# Reshaping a nanobody against a Geodermatophilus monooxygenase

A proline is the landmark of this site on the antibiotic biosynthesis monooxygenase from Geodermatophilus obscurus. It sits in a loop between an alanine-rich helix and a strand that carries a phenylalanine and an aspartate.

Target sequence: MSFIQIVEMRSRDIEELEALYEKWERATEGTATLRRSILTRDRSDPHQVTVIAFFDSYEAAMQNSRLPETTALAEKAAALAEGPLAFRDLDVLDEHPGTTRVSP

Starting nanobody: EVQLVESGGGLVQAGGSLRLSCAASGSTLSSFFMRWYRQAPGKQRELVASIFSSGYTTYVDSVKGRFTISRDNAENTLYLQMNSLKPEDTAVYYCWDQPRIPGYKEYWGQGTQVTVSS

Structure prediction before any mutation:
């Protein structure tokens, strides 16, 4: 069952967050349990950051979380947060393609 | 549920030292990270220091080299060693804990007053 992890935080250091994720990606090449990661900024509150991470399973996410590089990323990102982080650990029940066709 | 109780605050002359303690009850110290915050009269609460389960620490620039955050898992206690205190350090100091659990869960202590006289 595919698995999604969502982390929300407030931060003024979005460029530094981007750099942390880029460094993590390079350091974890070849151990690829993460399918996709999306770093976002809220349009109405530019210091509100949401990270969405996609895995093939909960077990794949747990393998990733035990990597030293991932622990370092999590800690350094949290250090850039102003206040608490919110966590969501989600099993994917279903996925649907969009109804908008992409023209060739 | 976590309860956090700070102690060790007081009145001290500039240049002096204090050690703050934060005892956790109702559970063990967070396996993710903890912080000290402070709030001076009429100001917003500000971050002072963070410590993570790995031992990684961070500090706001104004306290670097003077303050040391640490934790003792056996005593279930968070510490802040404050050296070379300045009148600007006068504030209520708060212990803060963020466990790695779903939702926006954070726990605050009630605070301990630190007063630095010139």

Residues are numbered sequentially along each chain, not by an antibody scheme. All structures and outcomes here are predictions, with no affinity measurements behind them.

At the start, the nanobody's CDR1 and CDR2 lay mainly against the helix, around target Glu75 and Ala78, while CDR3 ran from target Pro84 to Asp89. Each step was made on the best design so far, called the reference.

## Step 1: R100F

R100F scored far below the reference. Arg100 in CDR3 had packed against target Phe87 and formed a salt bridge with Asp89, whereas the variant could not be placed reliably. Phenylalanine cannot pair with a carboxylate, though that may be only part of the cost.

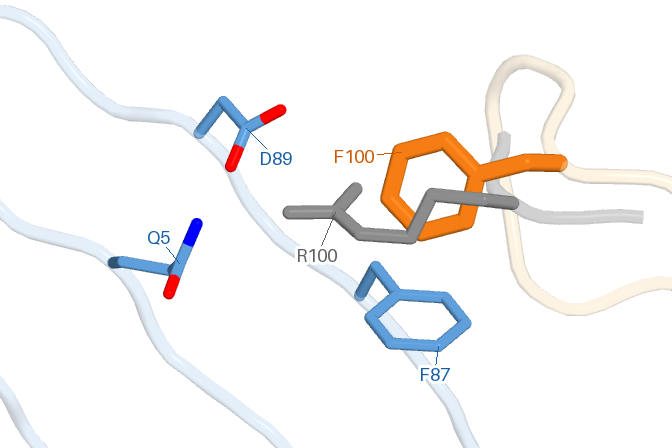
R100F laid onto the earlier pose, with the old side chain gray, the new one orange and target Gln5, Phe87 and Asp89 blue. These views use one predicted model apiece and draw its polar contacts as dashes; the description keeps to bonds found in a majority of the models.

## Step 2: F32Y

F32Y was computed to be unfavorable. Phe32 in CDR1 had rested on target Ala78, Leu85 and Phe87, and with tyrosine the binding mode became uncertain. The added hydroxyl may have been awkward to fit against this nonpolar patch.

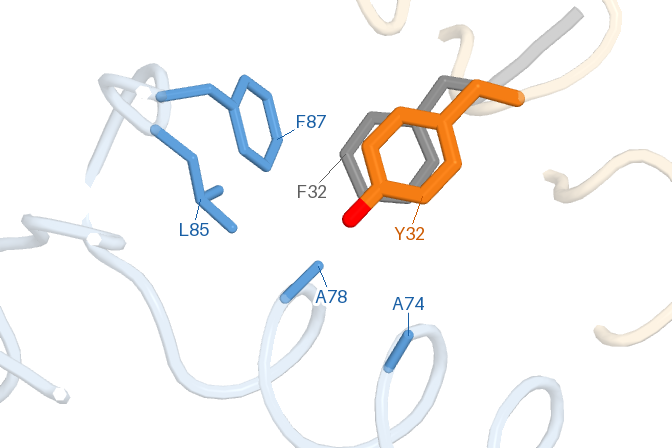
F32Y beside target Ala74, Ala78, Leu85 and Phe87.

## Step 3: W96L/I101Y

W96L/I101Y scored above the reference and replaced it. In CDR3, Trp96 had packed on target Pro84 and Ile101 had grazed Phe87, yet neither replacement made a steady contact.

The gains came elsewhere: framework Tyr37 hydrogen-bonded to the backbone of target Glu82, binder Phe32 reached target Glu75, and binder Pro102 met target Asp89. Binder Tyr56 and Arg100 lost packing. This suggests that the nanobody settled differently, but neither swap can be credited alone.

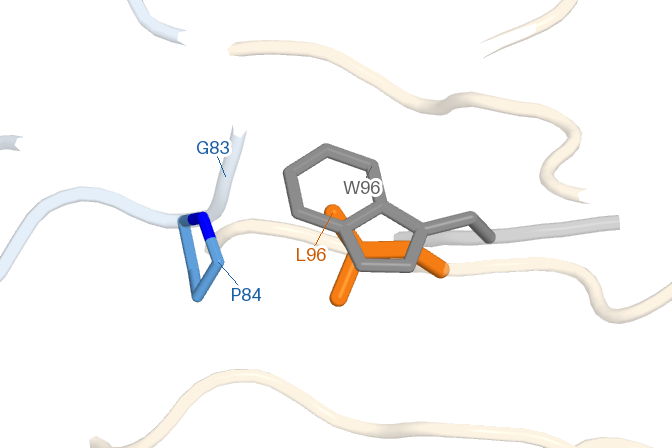
W96L beside target Gly83 and Pro84.

## Step 4: F33V/Y56K

F33V/Y56K was computed to be strongly unfavorable, and no convincing complex emerged. Phe33 in CDR1 had covered target Ala78 and Leu85, while Tyr56 in CDR2 only brushed the helix. Valine's shorter reach is a plausible cause, although the lysine may have contributed.

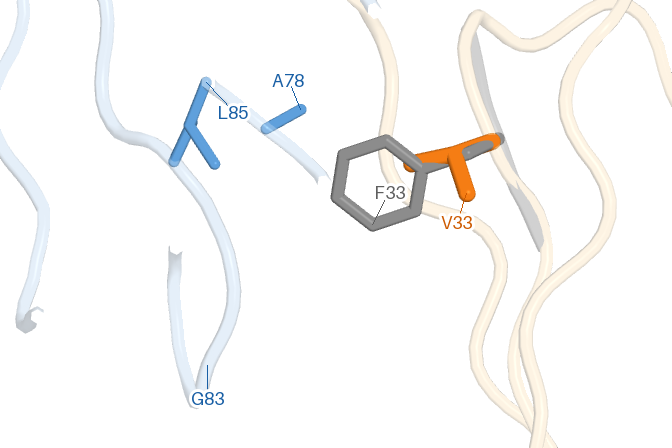
F33V laid onto the earlier pose, near target Ala78, Gly83 and Leu85.

## Step 5: F33H/R35L/F52Y

F33H/R35L/F52Y scored far below the reference. Binder Phe33 and Phe52 had flanked target Ala78, and Arg35 in CDR1 had hydrogen-bonded to the target backbone at Ala78, Ala81 and Gly83. The variant had no dependable pose. Leucine cannot make those bonds and both rings became more polar, so any of the swaps could have hurt.

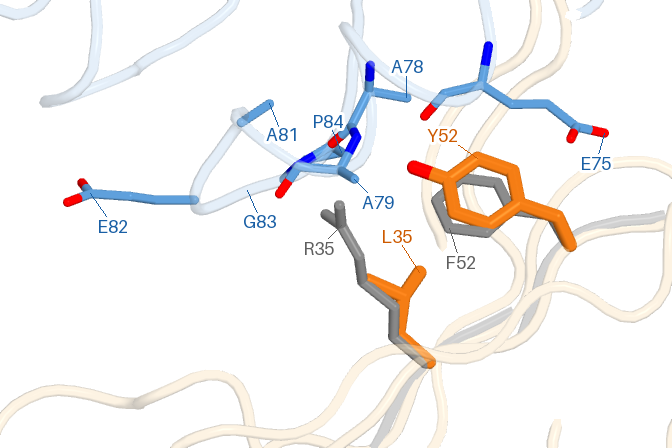
F52Y and R35L laid onto the earlier pose, near target Glu75, Ala78, Ala79 and Ala81 through Pro84.

## Step 6: Q98L

Q98L was computed to be highly unfavorable. Gln98 in CDR3 had both packed on target Leu85 and hydrogen-bonded to its backbone. Leucine offers similar bulk without the amide, and the predicted orientation became unreliable, which suggests that the polar bond mattered.

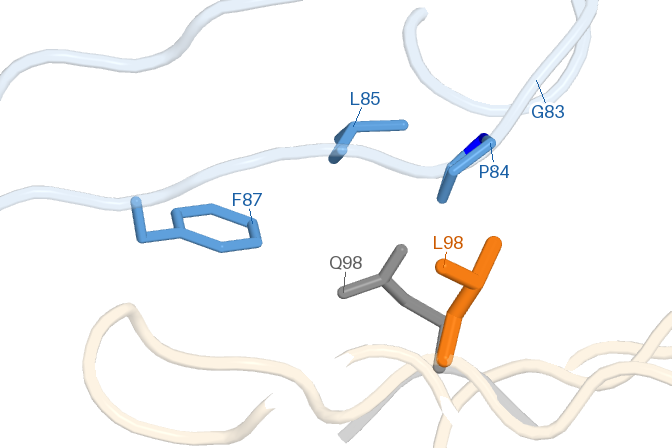
Q98L laid onto the earlier pose, near target Gly83, Pro84, Leu85 and Phe87.

## Step 7: F32H/F33W/E106V

F32H/F33W/E106V was computed to be favorable and became the reference. Binder His32 gave up the phenylalanine's contacts with target Ala74, Glu75, Ala78 and Phe87. Its neighbor Trp33 now covered Ala74, Glu75 and Ala78, leaving Leu85. In CDR3, Val106 packed on target Pro84 as the glutamate had.

Binder Ser53 also gained a hydrogen bond to target Glu75, Tyr56 returned to that residue, and framework Tyr37 met target Gly83. A broad indole suits a helix face of small alanines, and valine suits a proline ring, but their contributions were not separated.

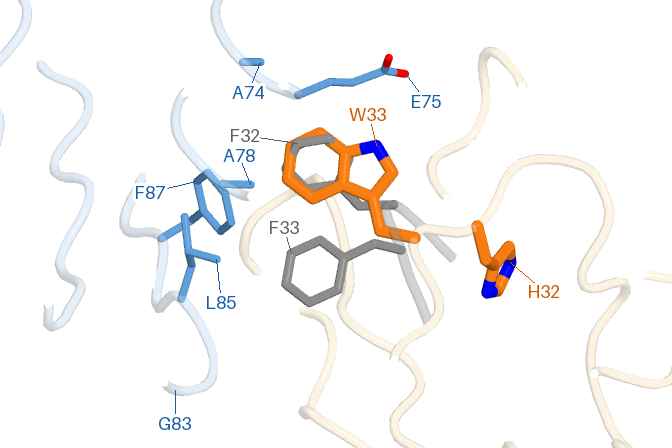
F33W and F32H beside target Ala74, Glu75, Ala78, Gly83, Leu85 and Phe87.

## Step 8: T58S/L96W

T58S/L96W scored far below the reference. Thr58 in CDR2 had packed on target Ala79, which serine, lacking the methyl, hardly reached. Binder Leu96 had by now settled on target Pro84, and tryptophan kept that contact. However, binder Arg35 lost its bond to target Ala81, and binder Pro102 left target Phe87 and Arg88. The larger ring may have disturbed the fit, though the serine could share the blame.

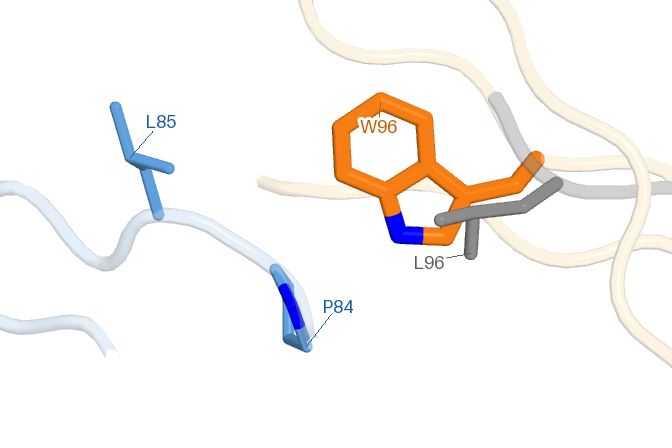
L96W beside target Pro84 and Leu85.

## Step 9: Y56Q/L96I/Y101M

Y56Q/L96I/Y101M was computed to be very unfavorable, leaving the binder's position unresolved. Binder Tyr56 had lain across target Glu75 and Lys76, and Leu96 on target Pro84, while Tyr101 contributed little contact. Losing the ring on the helix or moving the branch point at 96 could each have spoiled packing.

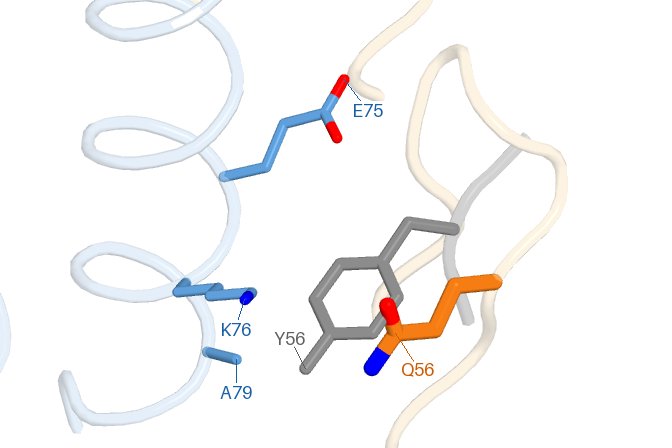
Y56Q beside target Glu75, Lys76 and Ala79.

## Step 10: R35V/R100N

R35V/R100N scored far below the reference and gave no trustworthy pose. Valine could not replace the bonds from binder Arg35 to the target backbone, where the helix ends and carbonyls are typically free to accept them. Binder Arg100 now only skimmed target Phe87, but its loss may also have counted.

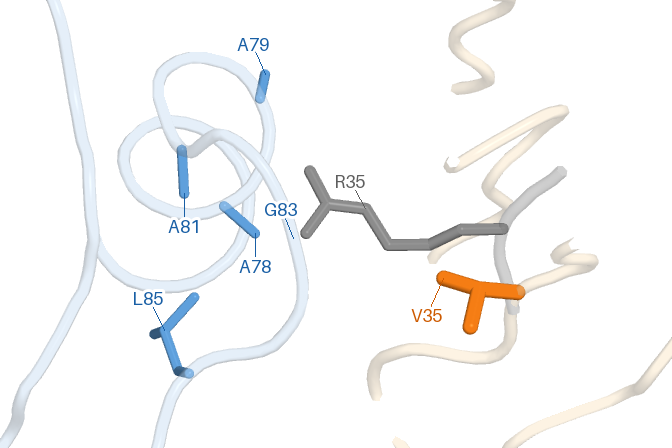
R35V beside target Ala78, Ala79, Ala81, Gly83 and Leu85.

## Step 11: Y101R

Y101R scored above the reference and was carried forward. Tyr101 in CDR3 had scarcely met target Phe87, whereas arginine formed a salt bridge with target Asp89 and a hydrogen bond to target Tyr58. Since this swap came alone, the gain belongs to it, probably because a long, positive side chain could reach polar partners that the ring had left unused.

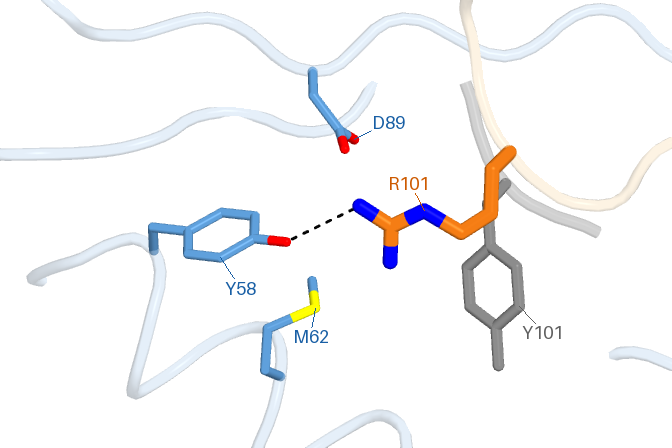
Y101R beside target Tyr58, Met62 and Asp89.

## Step 12: R35W

R35W was computed to be strongly unfavorable. The binder's tryptophan packed on target Gly83 and Pro84 but made none of the arginine's backbone bonds. Binder Trp33 gained target Leu85 and binder Tyr104 gained target Phe87, while binder Tyr37 and Tyr56 lost packing. Nonpolar contact was apparently a poor exchange for hydrogen bonding at the helix end.

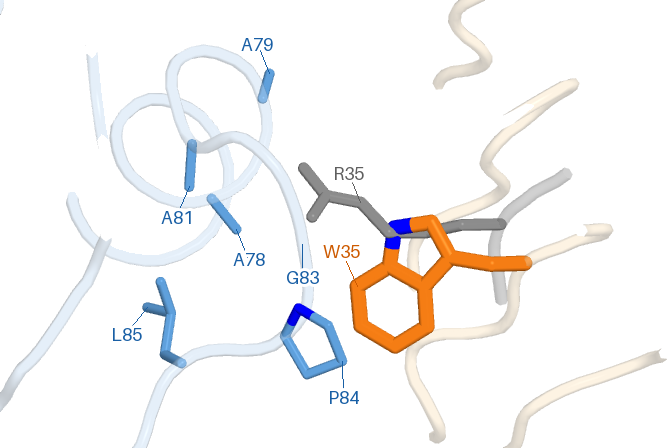
R35W beside target Ala78, Ala79, Ala81, Gly83, Pro84 and Leu85.

## Step 13: W33F/R100I/P102G

W33F/R100I/P102G scored far below the reference. The smaller ring at binder position 33 lost target Ala74, which Ile100 picked up. Binder Pro102 had packed along target Phe87, Arg88 and Asp89, and glycine kept only faint contact.

CDR3 found new partners, including a bond from Arg101 to target Thr71. Meanwhile binder Arg35 and Tyr37 lost their backbone bonds to the target's Ala81–Gly83 stretch. A more flexible CDR3 may have shifted the binder off that loop.

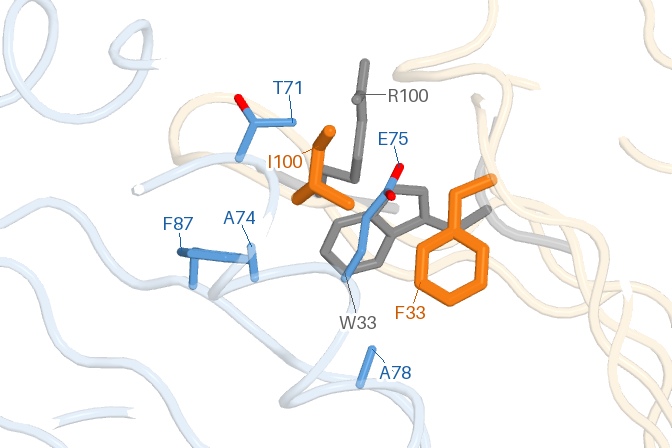
W33F and R100I beside target Thr71, Ala74, Glu75, Ala78 and Phe87.

## Step 14: R101I/P102M

R101I/P102M was computed to be markedly unfavorable. Binder Ile101 found no stable partner, forfeiting the arginine's bonds to target Tyr58 and Asp89. Binder Met102 packed on target Met62 instead of the strand. The tip of CDR3 thus lost both its charge pair and its strand packing, which likely explains the drop.

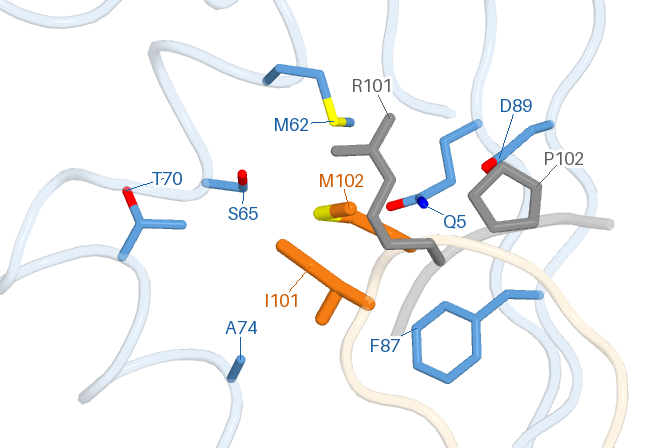
P102M and R101I, with the old binder laid onto the new pose, near target residues including Met62, Phe87 and Asp89.

## Step 15: F52S/Q98M

F52S/Q98M scored far below the reference, with no well-defined binding mode. Serine is too small to cover target Glu75, Ala78 and Ala79 as Phe52 in CDR2 had. Methionine, like leucine earlier, lacks the amide with which binder Gln98 bonded to target Leu85. Either loss might have sufficed.

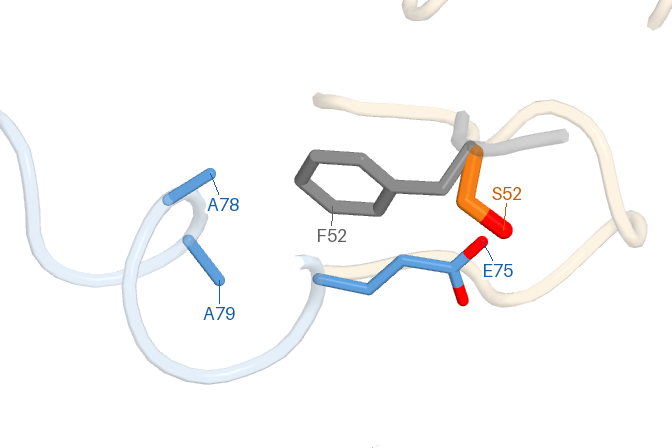
F52S laid onto the earlier pose, near target Glu75, Ala78 and Ala79.

## Step 16: R100V

R100V was computed to be highly unfavorable, and the pose became uncertain. Binder Arg100 had only grazed target Phe87, so direct contacts do not explain this. Every variant replacing it fared badly, with or without the original salt bridge to lose, hinting at a role in loop shape or overall charge.

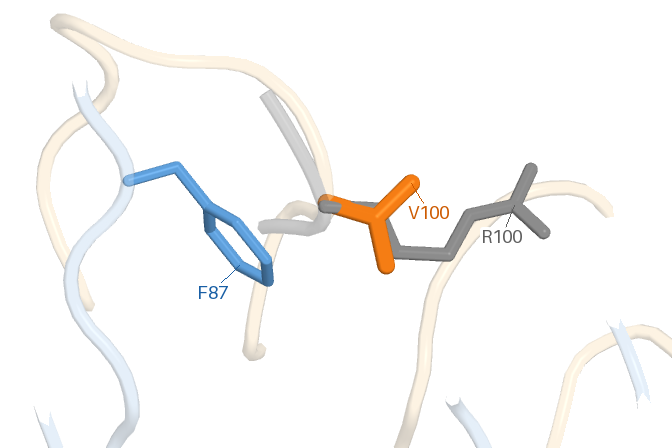
R100V beside target Phe87.

## Step 17: L96A/P99L

L96A/P99L scored far below the reference. Alanine at binder position 96 lost target Pro84, and Leu99 made no lasting contact where proline had brushed target Phe87. Binder Arg35, Tyr37 and Pro102 also lost contacts with target Ala81, Glu82 and Phe87, respectively. Less bulk at 96, a looser CDR3 or both may have been responsible.

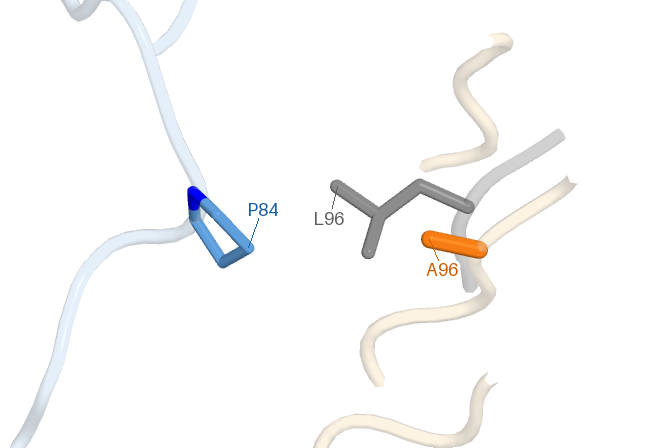
L96A beside target Pro84.

## What this target wants

The best design came from step 11 and carried F32H/F33W/W96L/I101R/E106V relative to the start. It scored far above the starting nanobody, although its predicted interface was only moderately confident.

Final nanobody: EVQLVESGGGLVQAGGSLRLSCAASGSTLSSHWMRWYRQAPGKQRELVASIFSSGYTTYVDSVKGRFTISRDNAENTLYLQMNSLKPEDTAVYYCLDQPRRPGYKVYWGQGTQVTVSS

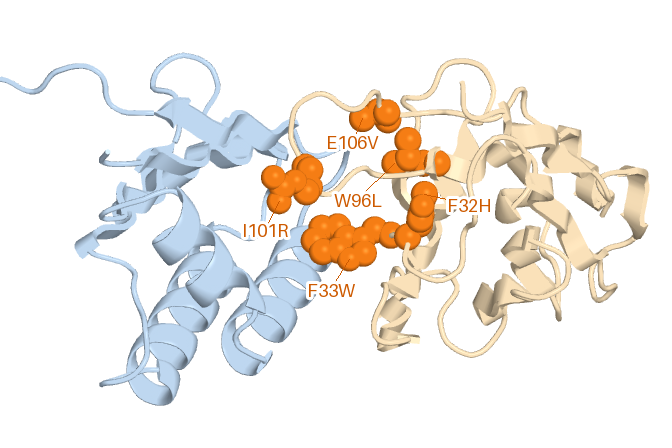
The final complex, with the target pale blue, the binder pale orange and the side chains changed from the start as orange spheres.

On the target's helix, the predictions favor broad rings: binder Trp33, Phe52 and Tyr56 covered the surface, while Ser53 and Ser54 hydrogen-bonded to target Glu75. Around target Pro84 they favor medium aliphatic side chains, Leu96 and Val106, alongside framework Trp108. These preferences rest on combined swaps and remain tentative.

Single swaps gave firmer evidence for the polar contacts. The modelled interface favors Arg35 and Gln98 as partners for the target's backbone, and Arg101 for target Asp89 and Tyr58. Framework Tyr37 added a bond to the target loop, and Pro102 packed along the strand.

The predictions argue against trading those polar anchors for hydrophobic bulk, shrinking the rings on the helix, or removing the CDR3 prolines. They also favor keeping binder Arg100, however little of the target it appeared to touch.